# Side-chain replacements in a minibinder for an rRNA adenine N-6-methyltransferase family protein

The target is an rRNA adenine N-6-methyltransferase family protein from Pseudomonadota.

Target sequence: IPGDLNDAEVLEIGPGPGGLTRALLAAGARVTAIERDHRCIPALAELGEAFPGKLRVIEGDALEIDAASLFEGKPHIASNLPC

Starting binder sequence: SALEEFERELGELMEEVEGFDEEDRRFFRAIFRAAREMLERLPPGGNVIIVANVKGLDEETLEILKRILEIIAKLFEKMGARVVPVMRPDDDDD

Predicted complex (target, then binder):
């Protein structure tokens, strides 16, 4: 693919489990994804590990800003707590 | 400036959606925040692709999302980016 996706910035709204996201990352794009469905987050996190530095996932349920959780980042509470 | 216009349109839209659930408004704000973050990384003449998966969105939310994307696309266009919108993954057989 001639260079265009290698420097492309992608804003992906509602990627779901990341099928298209994976294709975009494999083509060299950097993706910023906003996803509201918490059930999709583990799959997207896995995908981000496969493409280090290329995927940023923002949970659309608004509490992502509190990512500096003082509880060691354990995911152990309802959807309104940071990891 | 283009950024000031963007922030003004953002503020106006957020006032128009005061009647939406807080979750929806947070979703809208997250999209704008992501766009600002992307702008910081955008090289001159860079390509921006906006992919919106609209599956499952009701009509009111979809209408607002479309306006958000127009505001964002306008900002990126004024910054010299090439914007390509891509709507939901579909089967082409629908």
């Amino acid at each position: 693919i001639p260079g265009d996706l290698n420097d492309a910035e992608v804003l992906e709204i509602g990627p779901g489990p990341g099928g298209l996201t994976r294709a975009l990352l494999a083509a060299g794009a950097r993706v910023t994804a906003i996803e509201r469905d918490h059930r999709c987050i583990p799959a997207l996190a896995e995908l981000g590990e496969a493409f280090p530095g290329k995927l940023r996932v923002i949970e659309g349920d608004a509490l992502e800003i509190d990512a500096a959780s003082l509880f060691e980042g354990k995911p152990h509470i309802a959807s309104n707590l940071p990891c | 400036s283009a950024l000031e216009e963007f922030e003004r349109e953002l503020g106006e839209l957020m006032e128009e959606v005061e009647g939406f659930d807080e979750e929806d408004r947070r979703f809208f704000r997250a999209i704008f925040r992501a766009a600002r973050e992307m702008l910081e990384r955008l090289p001159p003449g860079g390509n921006v692709i906006i992919v919106a998966n609209v599956k499952g969105l009701d009509e009111e939310t979809l209408e607002i999302l479309k306006r958000i994307l127009e505001i964002i696309a306008k900002l990126f266009e004024k910054m010299g980016a090439r914007v390509v919108p891509v709507m939901r993954p579909d089967d082409d057989d629908d």

Every structure and effect described here is computed, and none comes from a binding measurement.

## Step 1: valine in place of Phe27, glutamate in place of Arg33, tyrosine in place of Glu37

Against the starting binder, the first template, these replacements plainly weaken the modelled interaction. All lie in the binder's second helix. Phe27 packs against target Ile13, Ile34 and Arg36 and forms a backbone hydrogen bond with Gly60; valine keeps only the Arg36 contact. Tyr37 rests on target Arg56 without the former salt bridge, while position 33 is marginal either way. The pose shifts, and either loss could contribute.

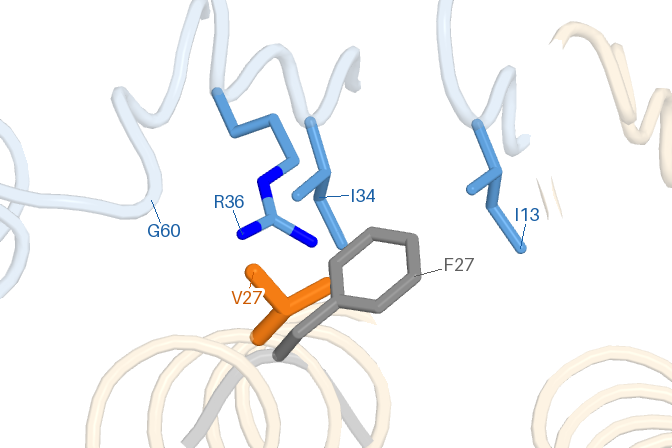
Valine in place of Phe27 near target Ile13, Ile34, Arg36 and Gly60, with the old side chain gray, the new one orange and target residues blue. Throughout, dashed lines are the polar contacts of just the one model drawn; the description keeps to bonds found in a majority of the models.

## Step 2: arginine in place of Lys74

The predicted effect is neutral. This position in the binder's third helix makes no lasting target contact with either side chain, and the positive charge is conserved.

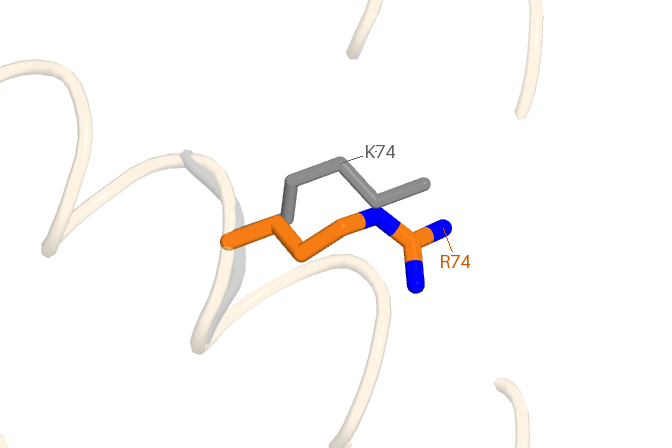
Arginine in place of Lys74, with the old binder overlaid on the new pose and no target residue near enough to draw.

## Step 3: proline in place of Ile31, proline in place of Arg41, histidine in place of Leu42

The modelled interaction gets far weaker, and no reliable pose emerges. In the template, binder Ile31 lies against target Ile13 and Ile34. Binder Arg41 forms a salt bridge with target Glu9 and a hydrogen bond with Thr32, and the adjoining loop's Leu42 also touches Glu9. Prolines lack a backbone hydrogen-bond donor and may disrupt the second helix, although no replacement is isolated.

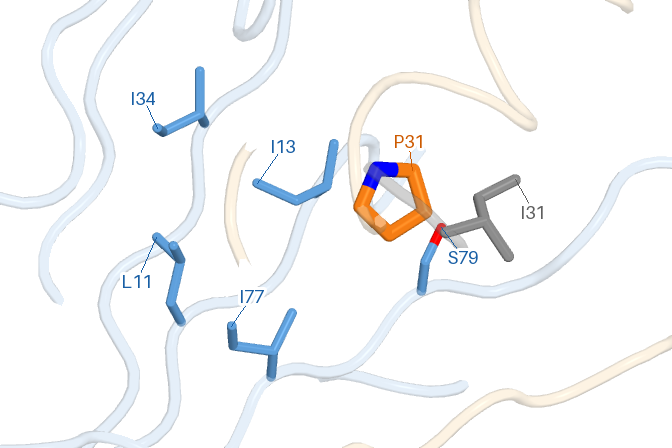
Proline in place of Ile31, with target Leu11, Ile13, Ile34, Ile77 and Ser79.

## Step 4: tyrosine in place of Asn47

This replacement has a strongly negative predicted effect. Asn47, in the binder's first strand, packs against target Ala8 and makes a backbone hydrogen bond with Glu9. Tyrosine loses both and merely grazes Glu9 in a shifted pose. Its rigid ring may fit poorly at this end of the strand pairing.

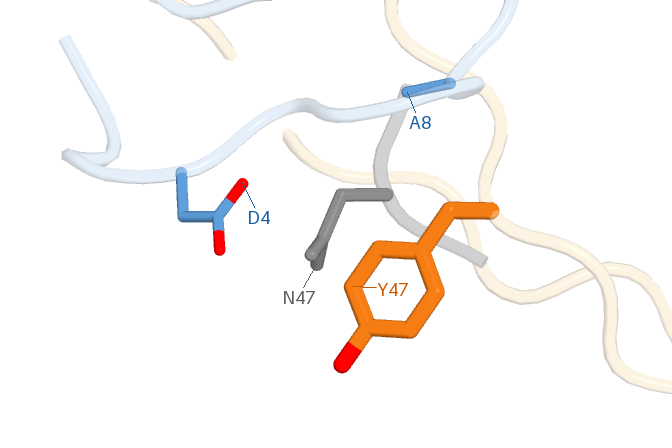
Tyrosine in place of Asn47, with target Asp4 and Ala8.

## Step 5: valine in place of Ile72

The modelled interaction is essentially unchanged. Both side chains only brush target Leu11 from the binder's third helix. Binder Ile50 and Ala52 gain packing against target Leu11 and Ile13, respectively, without evident benefit.

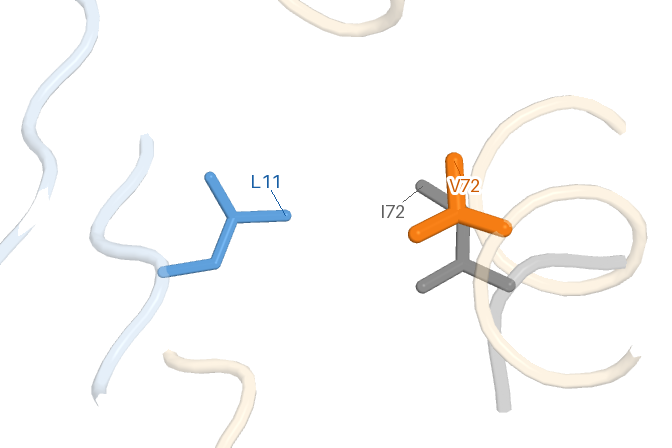
Valine in place of Ile72, with target Leu11.

## Step 6: threonine in place of Ile49

Threonine makes the modelled interaction much weaker. Ile49, in the binder's first strand, forms backbone hydrogen bonds with target Glu9 and Leu11 and packs against Val10. The hydrogen bonds survive, but the packing disappears, the pose moves and binder Asn47 leaves target Ala8. Backbone pairing alone therefore seems insufficient without a hydrophobic side chain here.

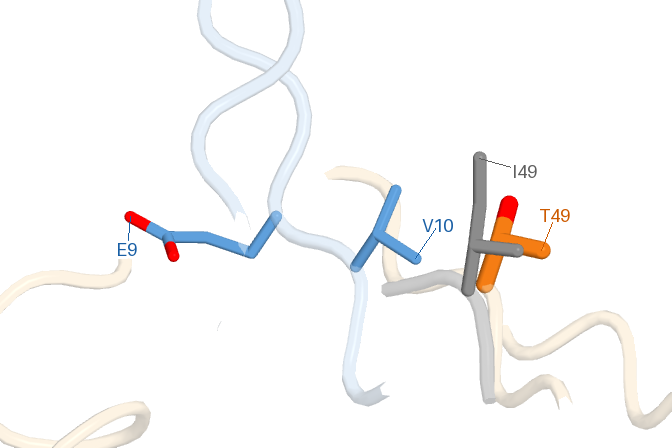
Threonine in place of Ile49 near target Glu9 and Val10, with the old binder overlaid on the new pose.

## Step 7: methionine in place of Arg26, threonine in place of Arg41, glutamate in place of Ile49

The combined predicted effect is plainly negative. Binder position 26 loses its packing against target Asp61, and Thr41 retains none of arginine's contacts with target Glu9, Arg30 and Thr32. Binder Glu49 keeps the backbone pairing but loses target Val10, and the pose shifts. The contacts do not explain why this variant suffers less than the one with Thr49 alone.

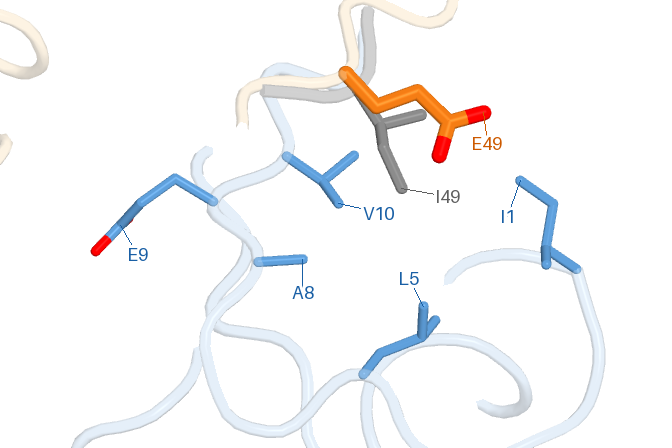
Glutamate in place of Ile49, with target Ile1, Leu5, Ala8, Glu9 and Val10.

## Step 8: lysine in place of Ile49

The modelled interaction weakens sharply, leaving no dependable pose. Lysine brings a charge to the binder position that covers target Val10. Together with the threonine and glutamate variants, this suggests that the site needs a nonpolar side chain.

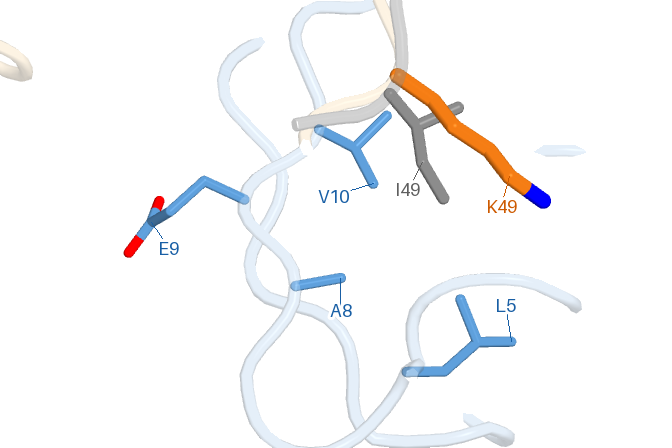
Lysine in place of Ile49, overlaid on the template's pose near target Leu5, Ala8, Glu9 and Val10.

## Step 9: glutamate in place of Leu65

Here the predicted effect is strongly negative, and the binder cannot be placed with confidence. Leu65, in its third helix, packs against target Ile13. A carboxylate is probably costly to bury there and may also disturb the binder's own core.

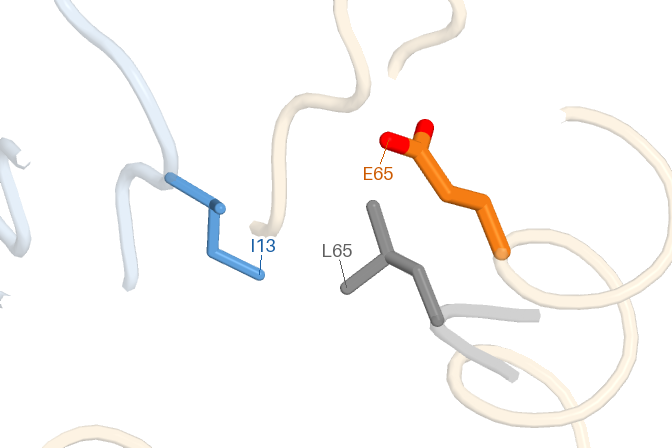
Glutamate in place of Leu65, overlaid on the template's pose near target Ile13.

## Step 10: glutamine in place of Arg26, isoleucine in place of Phe27, glutamate in place of Val51

Together these make the modelled interaction far weaker, with no trustworthy pose. Binder Arg26 touches target Asp61 in the template, next to the broadly packed Phe27. Val51, in the binder's first strand, pairs with the backbone of target Leu11 and Ile13 and packs against Glu12. Repulsion from Glu12 and loss of the aromatic ring are plausible causes that cannot be separated.

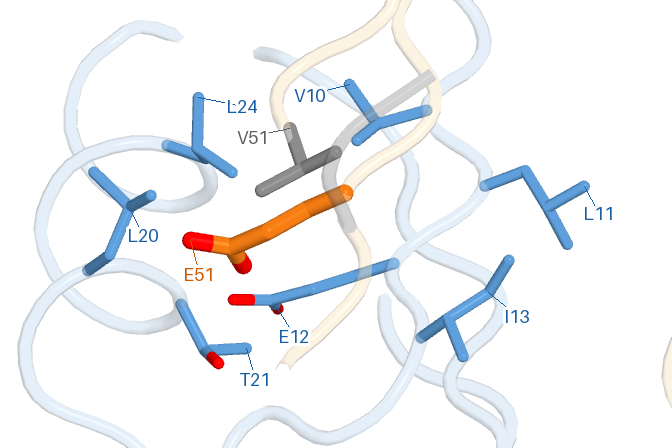
Glutamate in place of Val51, overlaid on the template's pose near target Val10, Leu11, Glu12, Ile13, Leu20, Thr21 and Leu24.

## Step 11: proline in place of Ala34, glutamate in place of Arg41, methionine in place of Asn53

A large negative effect is predicted, and the pose is uncertain. Binder Ala34 sits against target Ile34 from within a helix, which proline could distort. Binder Glu41 would face target Glu9 with like charge instead of a salt bridge. Methionine also lacks the amide with which binder Asn53 bonds to the backbone of target Gly14. Any of these could matter.

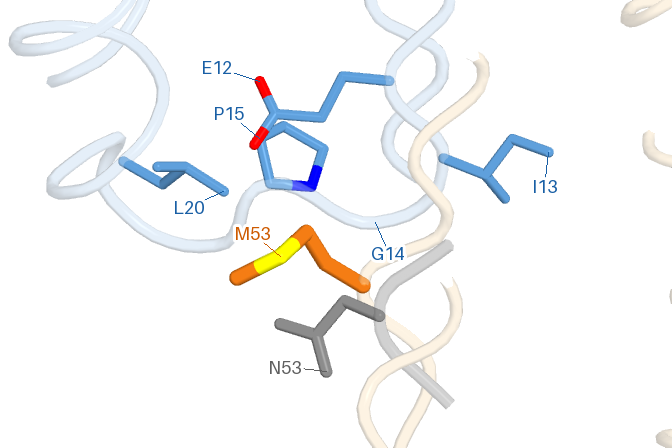
Methionine in place of Asn53, overlaid on the template's pose near target Glu12, Ile13, Gly14, Pro15 and Leu20.

## Step 12: leucine in place of Phe27, glutamine in place of Val48, isoleucine in place of Leu65

The modelled interaction is much weaker and yields no convincing pose. Binder Phe27 and Leu65 both cover target Ile13, so shape may matter even when hydrophobicity is kept. Binder Val48 scarcely reaches target Glu9, but a polar residue in this strand could affect the fold.

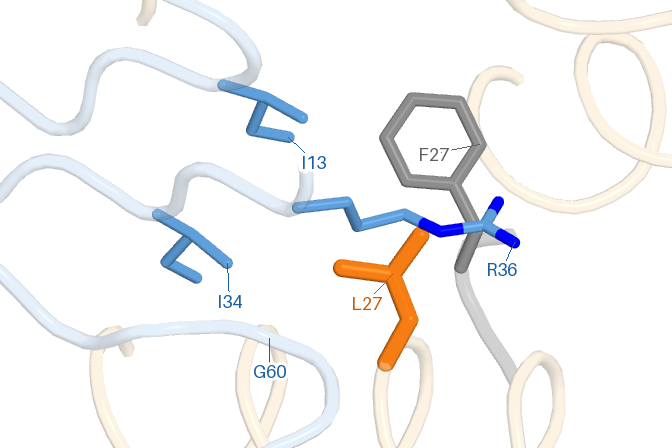
Leucine in place of Phe27, with target Ile13, Ile34, Arg36 and Gly60.

## Step 13: asparagine in place of Ala52

No appreciable effect is predicted. Either side chain only skims target Ile13 from the binder's first strand. Binder Val54 gains packing and a backbone hydrogen bond with Ile13, while binder Asn53 loses target Gly14, and these changes may offset each other.

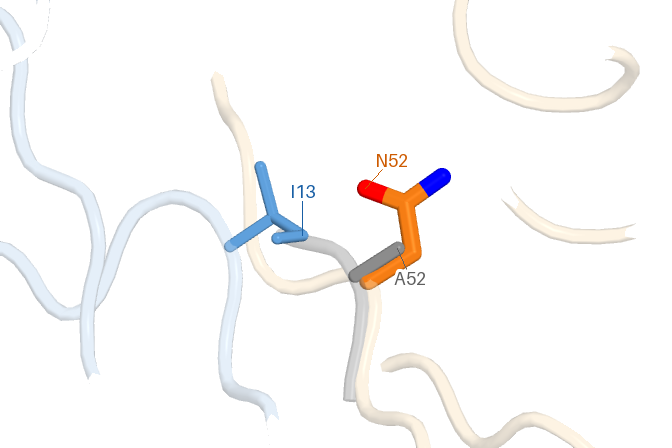
Asparagine in place of Ala52, with target Ile13.

## Step 14: valine in place of Phe27, alanine in place of Leu42, asparagine in place of Ala52

This combination greatly weakens the modelled interaction, and no pose is reliable. Asn52 is tolerated alone, which points toward the other replacements. They shrink the binder side chains covering the target's Ile13 and Ile34 patch and its Glu9.

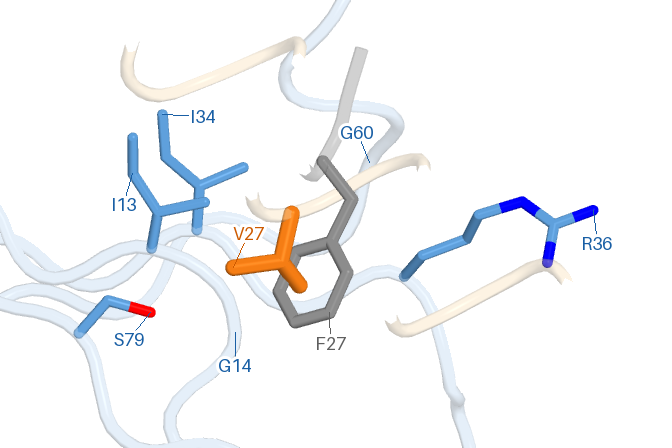
Valine in place of Phe27, with target Ile13, Gly14, Ile34, Arg36, Gly60 and Ser79.

## Step 15: arginine in place of Glu23, methionine in place of Phe27, methionine in place of Ala52

The predicted effect is strongly negative, with no well-defined pose. Glu23, in the binder's second helix, lies near the like charge of target Asp61, so arginine should suit it electrostatically. Losing binder Phe27, or crowding position 52 beside target Ile13, may outweigh any benefit.

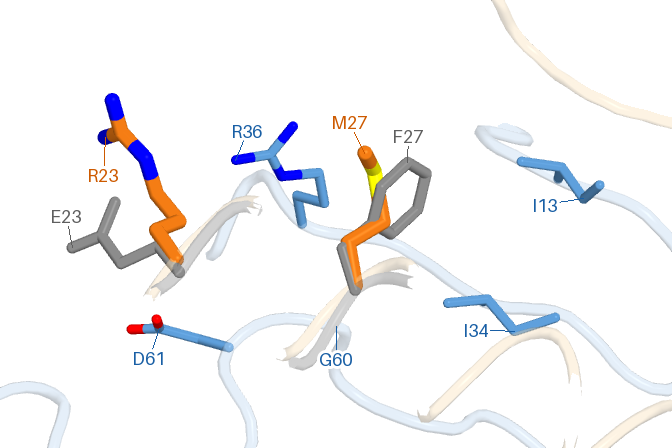
Methionine in place of Phe27 and arginine in place of Glu23, overlaid on the template's pose near target Ile13, Ile34, Arg36, Gly60 and Asp61.

## Step 16: valine in place of Leu69

The modelled interaction gets plainly stronger, and this variant becomes the template. Leu69, in the binder's third helix, packs against target Ile13, which valine hardly reaches. Binder Ala52 now packs there, while binder Met38 loses target Thr32. The smaller side chain may let the strand settle closer, but the contacts do not clearly explain the gain.

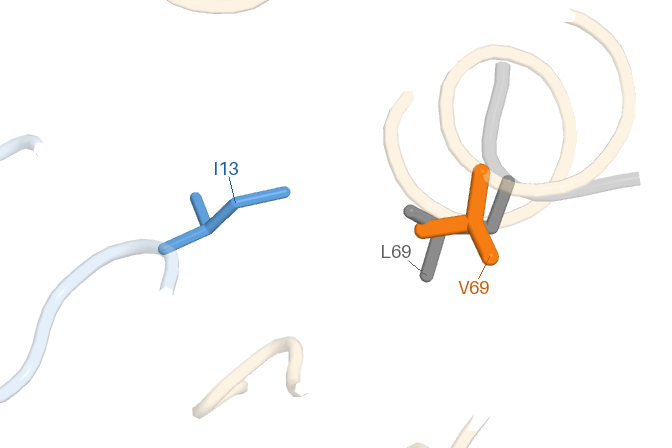
Valine in place of Leu69, with target Ile13.

## Step 17: isoleucine in place of Val51

Against the Val69 template, the modelled interaction holds about level. Isoleucine preserves the strand pairing and extends the packing from target Glu12 to Val10, Leu20 and Leu24. Binder Asn53 loses a hydrogen bond to Glu12, possibly cancelling the benefit, and the template is retained.

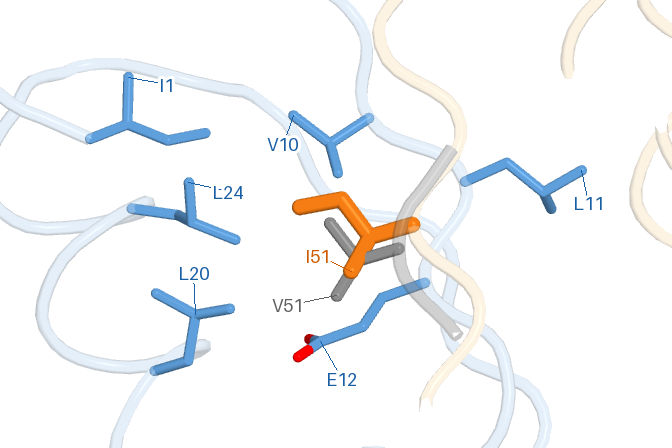
Isoleucine in place of Val51, with target Ile1, Val10, Leu11, Glu12, Leu20 and Leu24.

## Step 18: methionine in place of Arg33, aspartate in place of Glu37, histidine in place of Asn53

The net predicted effect is negligible, so the template stays. Binder position 33 trades a salt bridge with target Asp66 for packing against Leu63, while Asp37 maintains the bridge to target Arg56. Binder His53 still bonds to target Glu12 and adds packing against Glu12, Pro15 and Leu20, but loses side-chain hydrogen bonds to the backbone of Ile13 and Gly14.

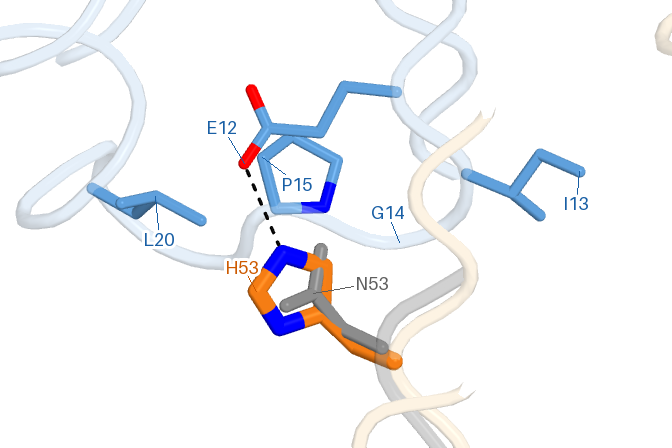
Histidine in place of Asn53, with target Glu12, Ile13, Gly14, Pro15 and Leu20.

## Step 19: arginine in place of Glu23, arginine in place of Asn47, isoleucine in place of Val51

The predicted effect is plainly positive, and all three replacements are carried forward. Binder Arg23 forms a salt bridge with target Asp61, where glutamate only grazed target Arg36. Binder Arg47 keeps the contacts with target Ala8 and Glu9, packs against Leu5 and donates hydrogen bonds to the backbone of Asp4 and Asn6. Its flexible chain may fit where tyrosine's ring does not. Binder Ile51 again reaches target Val10, Leu20 and Leu24. Since it is neutral alone, the gain probably involves one or both arginines.

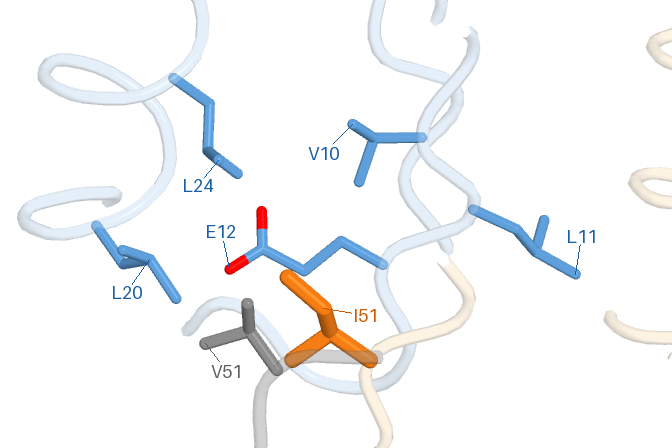
Isoleucine in place of Val51, with target Val10, Leu11, Glu12, Leu20 and Leu24.

## The resulting design and the target's preferences

The best design carries Arg23, Arg47, Ile51 and Val69. Its modelled interaction is far stronger than the starting binder's, and its interface is predicted with confidence.

Final binder sequence: SALEEFERELGELMEEVEGFDERDRRFFRAIFRAAREMLERLPPGGRVIIIANVKGLDEETLEILKRIVEIIAKLFEKMGARVVPVMRPDDDDD

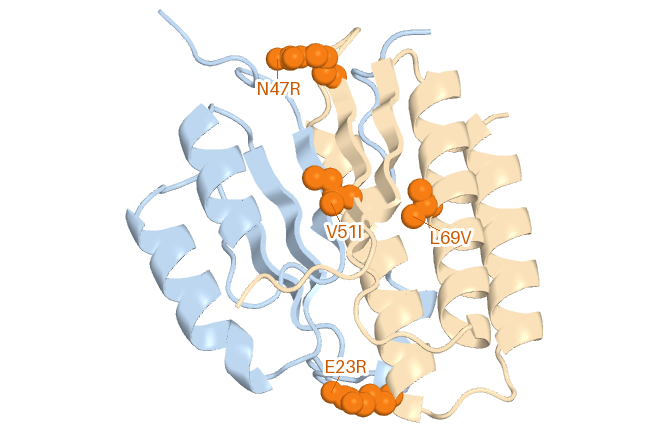
The final complex, with the target pale blue, the binder pale orange and side chains that differ from the start as orange spheres.

The predictions favor a binder strand, positions 47 to 53, paired with the target backbone from Glu9 to Ile13. Along it, they favor hydrophobic isoleucine at 49 over target Val10, valine or isoleucine at 51, and a hydrogen-bonding side chain at 53. Arginine suits position 47, beside the target's Asp4 to Ala8 loop.

Binder Phe27, Ile31, Ala34 and Leu65 supply nonpolar cover for target Ile13 and Ile34, with valine preferred to leucine at 69. Every variant lacking Phe27 has a weaker modelled interaction, although each carries other replacements. Around this patch, the favored design pairs binder Arg23 and Arg26 with target Asp61, binder Asp24 with target Arg36, binder Glu37 with target Arg56, and binder Arg41 with target Glu9.

The predictions argue against polar or charged residues at binder position 49, glutamate at 65 and tyrosine at 47. On the less direct evidence of combined replacements, they also disfavor prolines in the second helix, loss of Phe27 or Arg41, and acidic side chains facing target Glu9 or Glu12.